Q: The target is a macro domain-containing protein, with this sequence: MEVRVGKARIKVVLGDITEQDTEAITNAANDHLWMGTGVAGAIKSKGGETIELEAMKQGPIPIGSAVVTSAGKLPQRYVVHAAVMGQRLEATEDSIRDATRSTILLCEEKRISSVSLPAFGTGVGRFPAARCAEIMVDACIDTLLNTKNISEVRLVLFDKPTYDKFVSTLESRFKRR

The starting design is a minibinder with this sequence: PKKKLNRDQAIDAITELTPLVIRESDDTERIDELIENVQAFLDEELAKGPDDKLADYQDFLDFLTRVYQAQLAAQ

The predicted pose of the binder on its target:
Amino acid sequence: MEVRVGKARIKVVLGDITEQDTEAITNAANDHLWMGTGVAGAIKSKGGETIELEAMKQGPIPIGSAVVTSAGKLPQRYVVHAAVMGQRLEATEDSIRDATRSTILLCEEKRISSVSLPAFGTGVGRFPAARCAEIMVDACIDTLLNTKNISEVRLVLFDKPTYDKFVSTLESRFKRR
Amino acid sequence: PKKKLNRDQAIDAITELTPLVIRESDDTERIDELIENVQAFLDEELAKGPDDKLADYQDFLDFLTRVYQAQLAAQ
Repeated sequence: MEVRVGKARIKVVLGDITEQDTEAITNAANDHLWMGTGVAGAIKSKGGETIELEAMKQGPIPIGSAVVTSAGKLPQRYVVHAAVMGQRLEATEDSIRDATRSTILLCEEKRISSVSLPAFGTGVGRFPAARCAEIMVDACIDTLLNTKNISEVRLVLFDKPTYDKFVSTLESRFKRR
Repeated sequence: PKKKLNRDQAIDAITELTPLVIRESDDTERIDELIENVQAFLDEELAKGPDDKLADYQDFLDFLTRVYQAQLAAQ
């Protein structure tokens, strides 16, 4: 599923974020930027521990902010590490919103033309997927209205139930006038 | 273990441990104490059943321990 927002598109896909062909992929990070399991684990496993070491040297960062590292052995050019939680591994509506915005704006600033994001906070944080979809979709729309350089934000969901919630949320925003 | 931690204390301990290891602190007594206490907490709690957050803390503690042991071997 795909929609246009400003000069960019939002695309929702069911799949593995590490297999995406966007220029960057996003890690749902904690604020000290160490990488555990879930999305972070997949990125570290396929890309190598150098990604984690590069990220941790830039940390800690404020919750809701983001930094960029190389992608190690992954085929993408960059990993964006978005701090969606603190050391208690708990995400909030504000942290998800701010991390989504920060990821897109960081890509815009660095002239990264496409970025894939996972569902923030739904892994170890157990943040409800339906509410996550609302927050992230709205933040993507709001942020992309004013960007000039980024051409694609891809929301990549590993499981079908979460994918369906992101699709239905995006449909609801573009079926209303 | 020298100190039995609750969950909040274990999270605080691993948070303190992180910069000590990454910045190669020479306070090896404190590093050893933090590793021991956090590991004891994780062993006890994970014996009660799987927990995604505890698994992440265990994975991170294992990583910090490997980094620390490599630092000691290089000394």

All structures and binding effects here are computed predictions, not experimental measurements.

Is I11V/D59N in the binder harmful or helpful to the complex?

A: Neither; it is predicted to be roughly neutral. In the binder's first helix, the smaller valine still rests against target Q87 and R88. In its third helix, N59 gives up a salt bridge to target K44 and lies against G36 instead, which suggests that the bridge is dispensable. The starting design remains the template, the best design so far, on which each round builds.

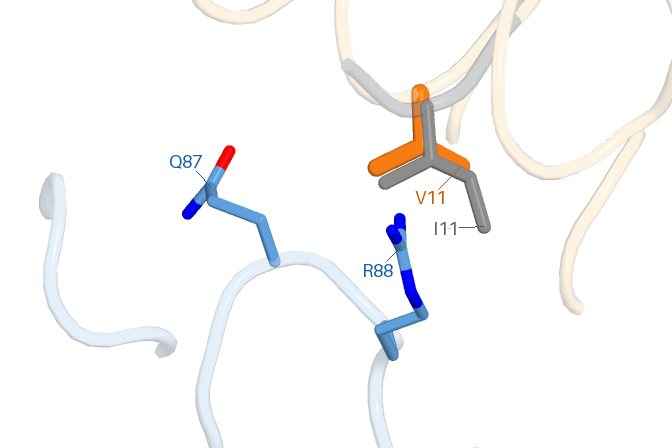
Binder mutation I11V beside target Q87 and R88, with the old side chain in gray, the new one in orange and target residues in blue. In every panel, a dashed line is a polar contact in that particular model; the text follows the consensus of the predictions, so the two can differ.

Q: If we introduce I11N/F60L, should we expect the binder to improve?

A: No, expect a decline. Polar N11 leaves target Q87 and only grazes R88, while L60, in the third helix, keeps target W34 but no longer reaches M56. Binder K53 also loses target V124, and binder D59 loses its bridge to K44. Reduced packing is a plausible cause, though this round cannot divide the blame between the mutations.

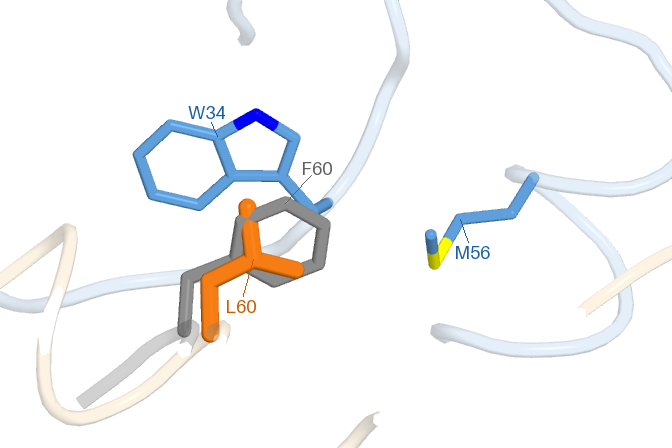
Binder mutation F60L with target W34 and M56.

Q: Weaker or stronger: the binder with D8Y/I11V?

A: Weaker, according to the prediction. In the first helix, tyrosine replaces D8's salt bridge to target R88 with simple packing, and V11 now touches only target Q87. Both of these binder positions loosen their hold on R88, which may explain the decline.

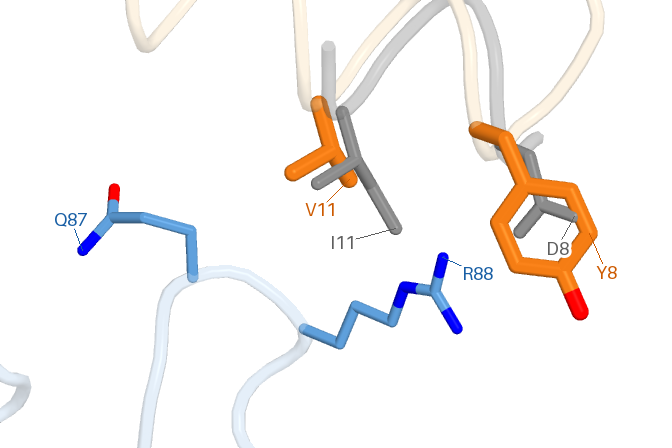
Binder mutations D8Y/I11V with target Q87 and R88.

Q: How does Y57F change affinity for the target?

A: It is predicted to lower it. This third-helix ring still sits against target W34 and L89, but without the hydroxyl it cannot hydrogen bond to the backbone of target Q87. That bond is the likeliest reason tyrosine does better, although the bridge from binder D59 to target K44 disappears too.

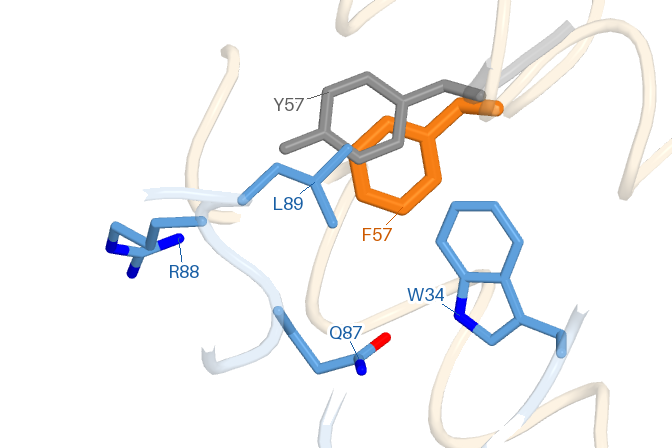
Binder mutation Y57F among target W34, Q87, R88 and L89.

Q: If F63R is adopted, is it worth keeping for binding purposes?

A: Not especially; modelled binding barely changes. Binder F63, in the third helix, lies against target E49, E52 and L53. Arginine loses L53, forms a salt bridge with E52 and hydrogen bonds to the backbone of target M35, but also brings its positive charge up against target K44. Elsewhere, binder T15 meets target H32, and binder K53 bonds to the backbone of target R88. Gains and costs seem to cancel, and the template keeps F63.

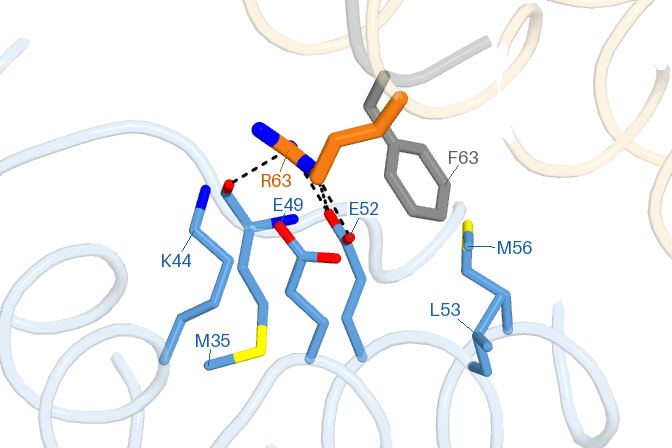
Binder mutation F63R with target M35, K44, E49, E52 and L53.

Q: How does R66K look for binding?

A: Unremarkable, with predicted binding about the same. Lysine makes the salt bridge from the third helix to target E49 just as arginine does, so either positive side chain appears to serve. The template keeps R66.

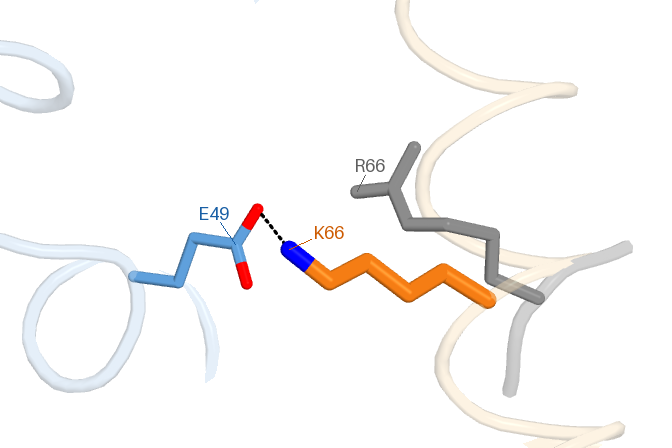
Binder mutation R66K beside target E49.

Q: Does I11D/D56N harm or help the complex?

A: It harms it severely in the prediction. In the template, I11 leans on target Q87 and R88, while D56 sits against target W34, G36 and T37 and hydrogen bonds to T37's side chain and backbone. The mutant cannot be placed reliably on the target, so there are no new contacts to interpret. Putting a charge at hydrophobic position 11 is one suspect, but D56N may contribute.

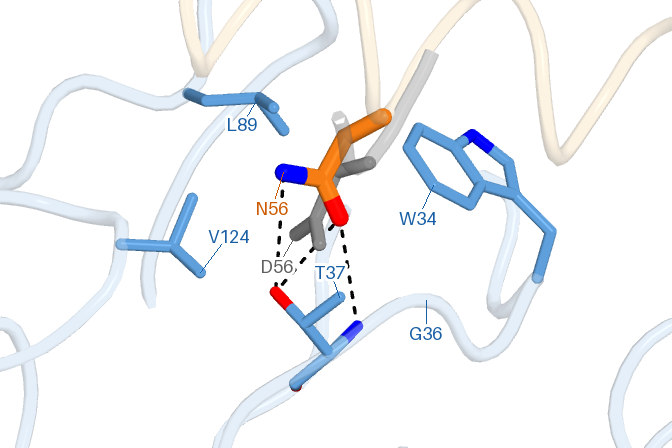
Binder mutation D56N with target W34, G36 and T37.

Q: Should we expect an improvement from I11K/D59E?

A: No, expect binding to decline. K11 replaces isoleucine's packing with a positive charge near target R88, which is also positive. E59 keeps the bridge to target K44 and adds packing there and at G36. Binder K53 and D56 gain contacts with target R88 and V124 respectively, while binder R66 approaches the like-charged target K44. Repulsion and lost packing at position 11 seem the likeliest cause, though the pair leaves that open.

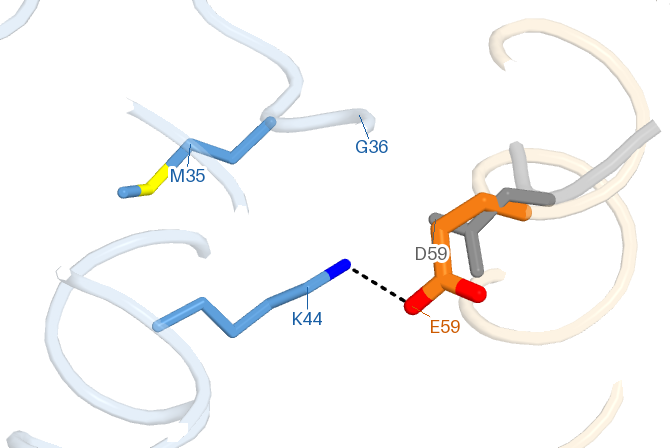
Binder mutation D59E with target M35, G36 and K44.

Q: Is binding weaker or stronger with D56A/F60N?

A: Stronger, as computed. A56 keeps target W34 but gives up G36 and T37, hydrogen bonds included. N60 also keeps W34 and loses target M56. Binder K53 gains a hydrogen bond to the backbone of target R88, while binder D59 loses its bridge to target K44 and binder R66 moves near that lysine.

With so many losses, the contacts do not readily explain the gain. Perhaps stripping water from D56's charge costs more than its hydrogen bonds repay, but neither mutation can be credited alone. The design with D56A/F60N becomes the template.

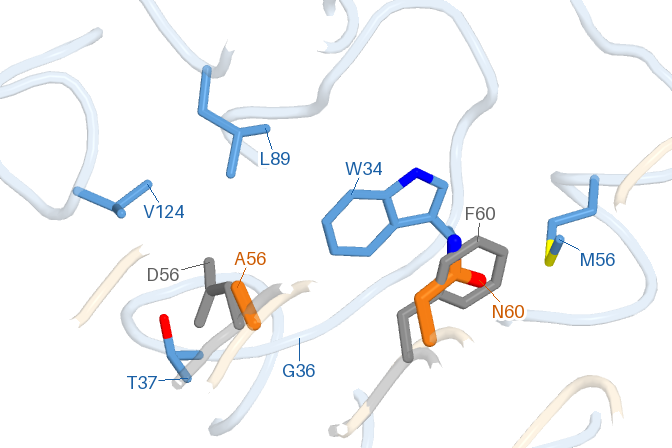
Binder mutations D56A/F60N with target W34, G36, T37 and M56.

Q: What does T15P do to affinity?

A: It is expected to lower it. In this template, T15 touches target H32 and Q87, and proline touches both too, so the contacts offer no reason. Position 15 lies within the first helix, however, and proline lacks the backbone NH that helical hydrogen bonding needs, so it may strain the binder itself.

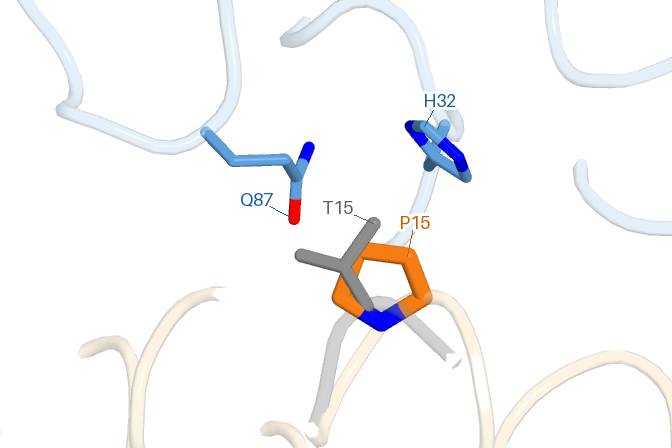
Binder mutation T15P beside target H32 and Q87.

Q: Would D26K be worth keeping for binding?

A: Not especially; predicted binding hardly moves. Position 26 sits in a binder loop, and neither side chain makes lasting contact with the target, which is probably why even a charge reversal matters so little. The template keeps D26.

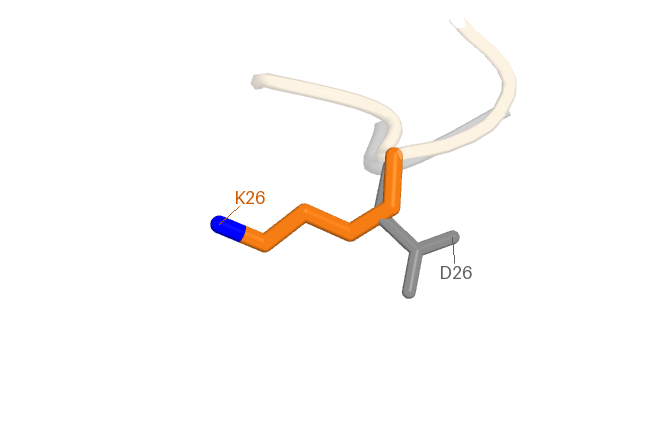
Binder mutation D26K, with no target residue near enough to be drawn.

Q: How does binding look with F63Y?

A: Poor; modelled binding deteriorates. The template's F63 nestles against target E49, E52, L53 and M56. Tyrosine loses L53, and binder K53 loses its bond to the backbone of target R88. The added hydroxyl may shift the ring. Arginine also loses L53 on the earlier template, but has new polar bonds that could compensate, whereas tyrosine gains none.

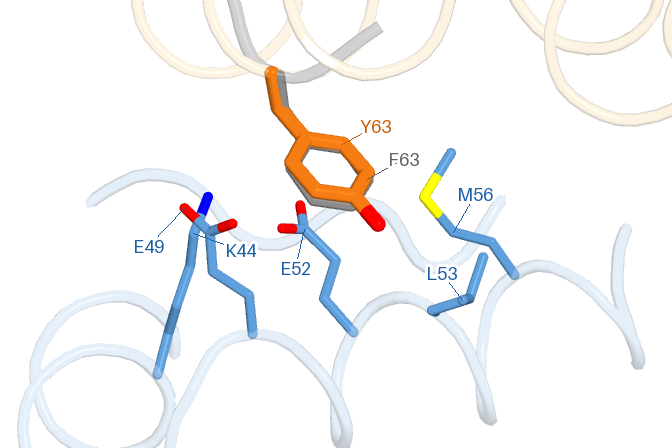
Binder mutation F63Y among target E49, E52, L53 and M56.

Q: Is D59A harmful or helpful to the complex?

A: Helpful, the prediction says. With no bridge to target K44 in this template, D59 only brushes target G36 and T37. Alanine settles against G36, and binder D52 picks up contact with target V124. A small, helix-friendly side chain plausibly suits this close approach to a glycine better than an unpaired charge does. D59A joins the template.

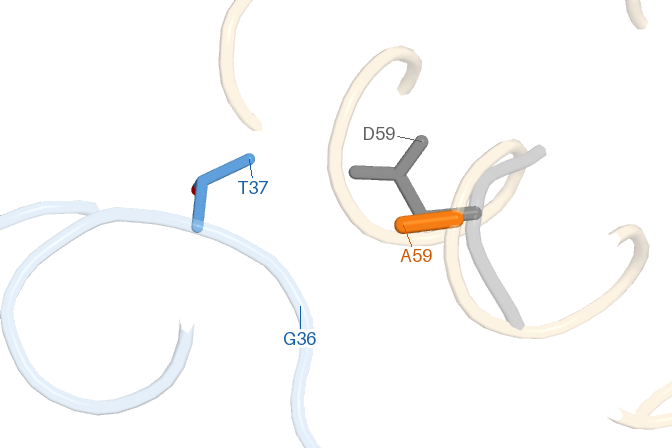
Binder mutation D59A beside target G36 and T37.

Q: If we introduce I11Q/A59H, should the binder improve?

A: No, expect a large decline. Q11 only skims target Q87 and R88, where isoleucine sits snugly. H59 keeps target G36 and adds T37, yet binder D12 loses a salt bridge to R88 and binder D52 loses target V124. The polar glutamine may loosen the first helix's grip, and the bulky histidine may nudge the third helix, but their effects cannot be separated.

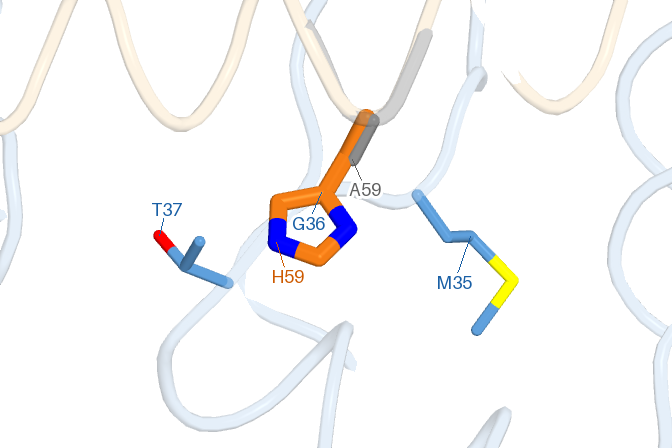
Binder mutation A59H with target M35, G36 and T37.

Q: Weaker or stronger: the binder with P19I?

A: Stronger, by prediction. P19, in the first helix, has no consistent contact with the target. Isoleucine reaches target H32, and binder T15, a turn away, regains its own contact with that histidine. The benefit may come from covering the ring with a hydrophobic side chain, from removing a proline from a helix, or from both. P19I is carried into the template.

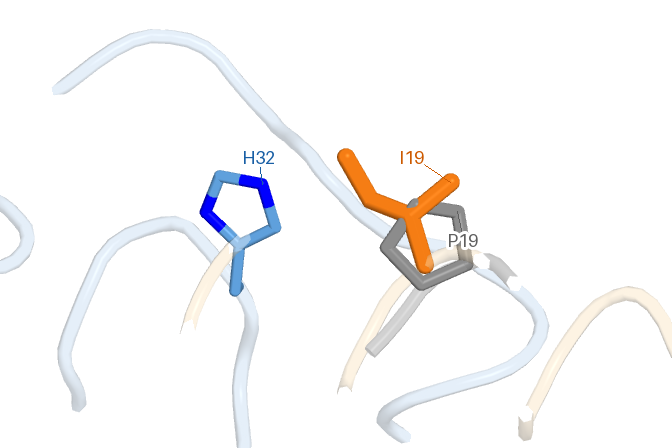
Binder mutation P19I beside target H32.

Q: How does I11N on its own change affinity?

A: It lowers predicted affinity sharply. Isoleucine's close fit against target Q87 and R88 dwindles to glancing contact. Although those target residues have polar tips, their side chains have hydrocarbon stretches, which probably suit a branched hydrophobic partner. This round isolates position 11 and supports the suspicion that it contributes to the earlier declines involving asparagine, aspartate, lysine and glutamine there.

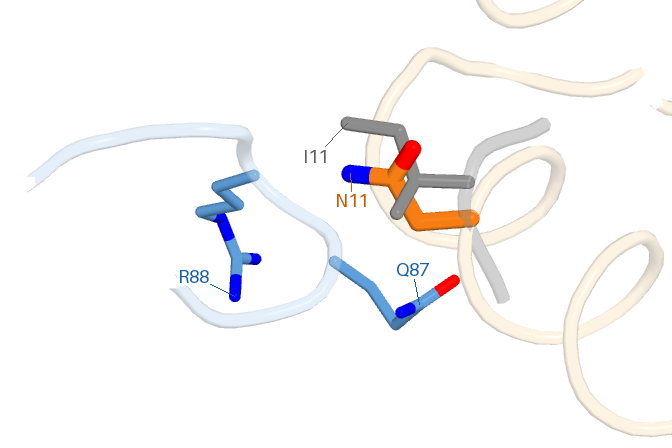
Binder mutation I11N with target Q87 and R88.

Q: If D8Y is adopted alone, is it worth keeping?

A: Not especially; computed binding is about the same. Tyrosine again trades the salt bridge with target R88 for packing against it, apparently an even exchange while I11 is present. The decline with D8Y/I11V may therefore reflect the combination, though the template differs too. D8 stays.

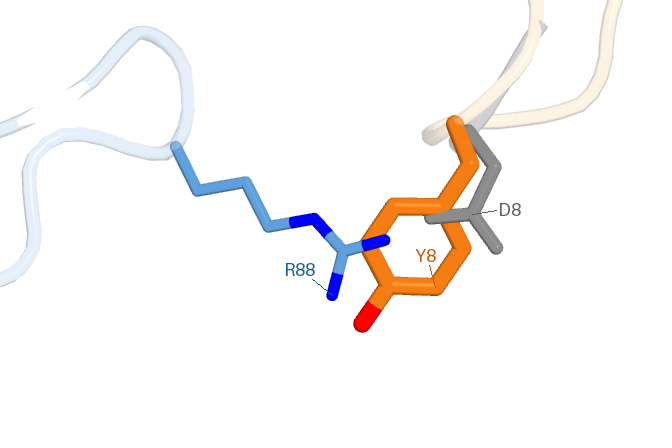
Binder mutation D8Y beside target R88.

Q: Which design is best overall?

A: The one carrying P19I/D56A/D59A/F60N. It is predicted to bind far better than the starting design, and its interface is modelled with confidence.

Its sequence is: PKKKLNRDQAIDAITELTILVIRESDDTERIDELIENVQAFLDEELAKGPDDKLAAYQANLDFLTRVYQAQLAAQ

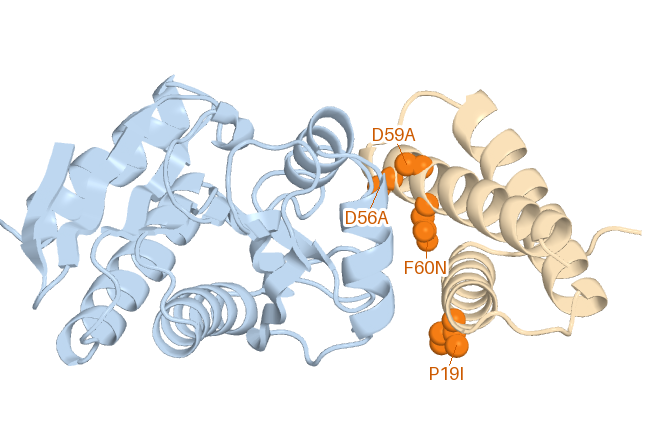
The whole final complex, with the target in pale blue, the binder in pale orange and the side chains of P19I/D56A/D59A/F60N as orange spheres.

Q: What does this target want from a binder?

A: Along the binder's first helix, the predictions favor hydrophobic packing. The clearest case is I11 against target Q87 and R88, where valine is tolerated in one pairing but not another. Binder T15 and I19 cover target H32, and I22 lies against target M56 and K57. Position 8 can meet target R88 with either aspartate or tyrosine.

On the third helix, they favor compact, uncharged residues facing the target's W34 and G36 loop: A59, along with A56 and N60, which are supported only as a pair. They also favor tyrosine at 57, with its hydroxyl bonded to the backbone of target Q87, and phenylalanine at 63 against the target helix bearing L53, although arginine does about as well there in the starting design. Salt bridges flank this patch, from binder D52 to target R126, binder K53 to target E90, and arginine or lysine at 66 to target E49.

The predictions argue against polar or charged residues at binder position 11 above all, and against proline at 15 or 19, phenylalanine at 57 and tyrosine at 63. Nor do they reward every polar bond: the favored design does without the starting hydrogen bonds to target T37 and the salt bridge to target K44.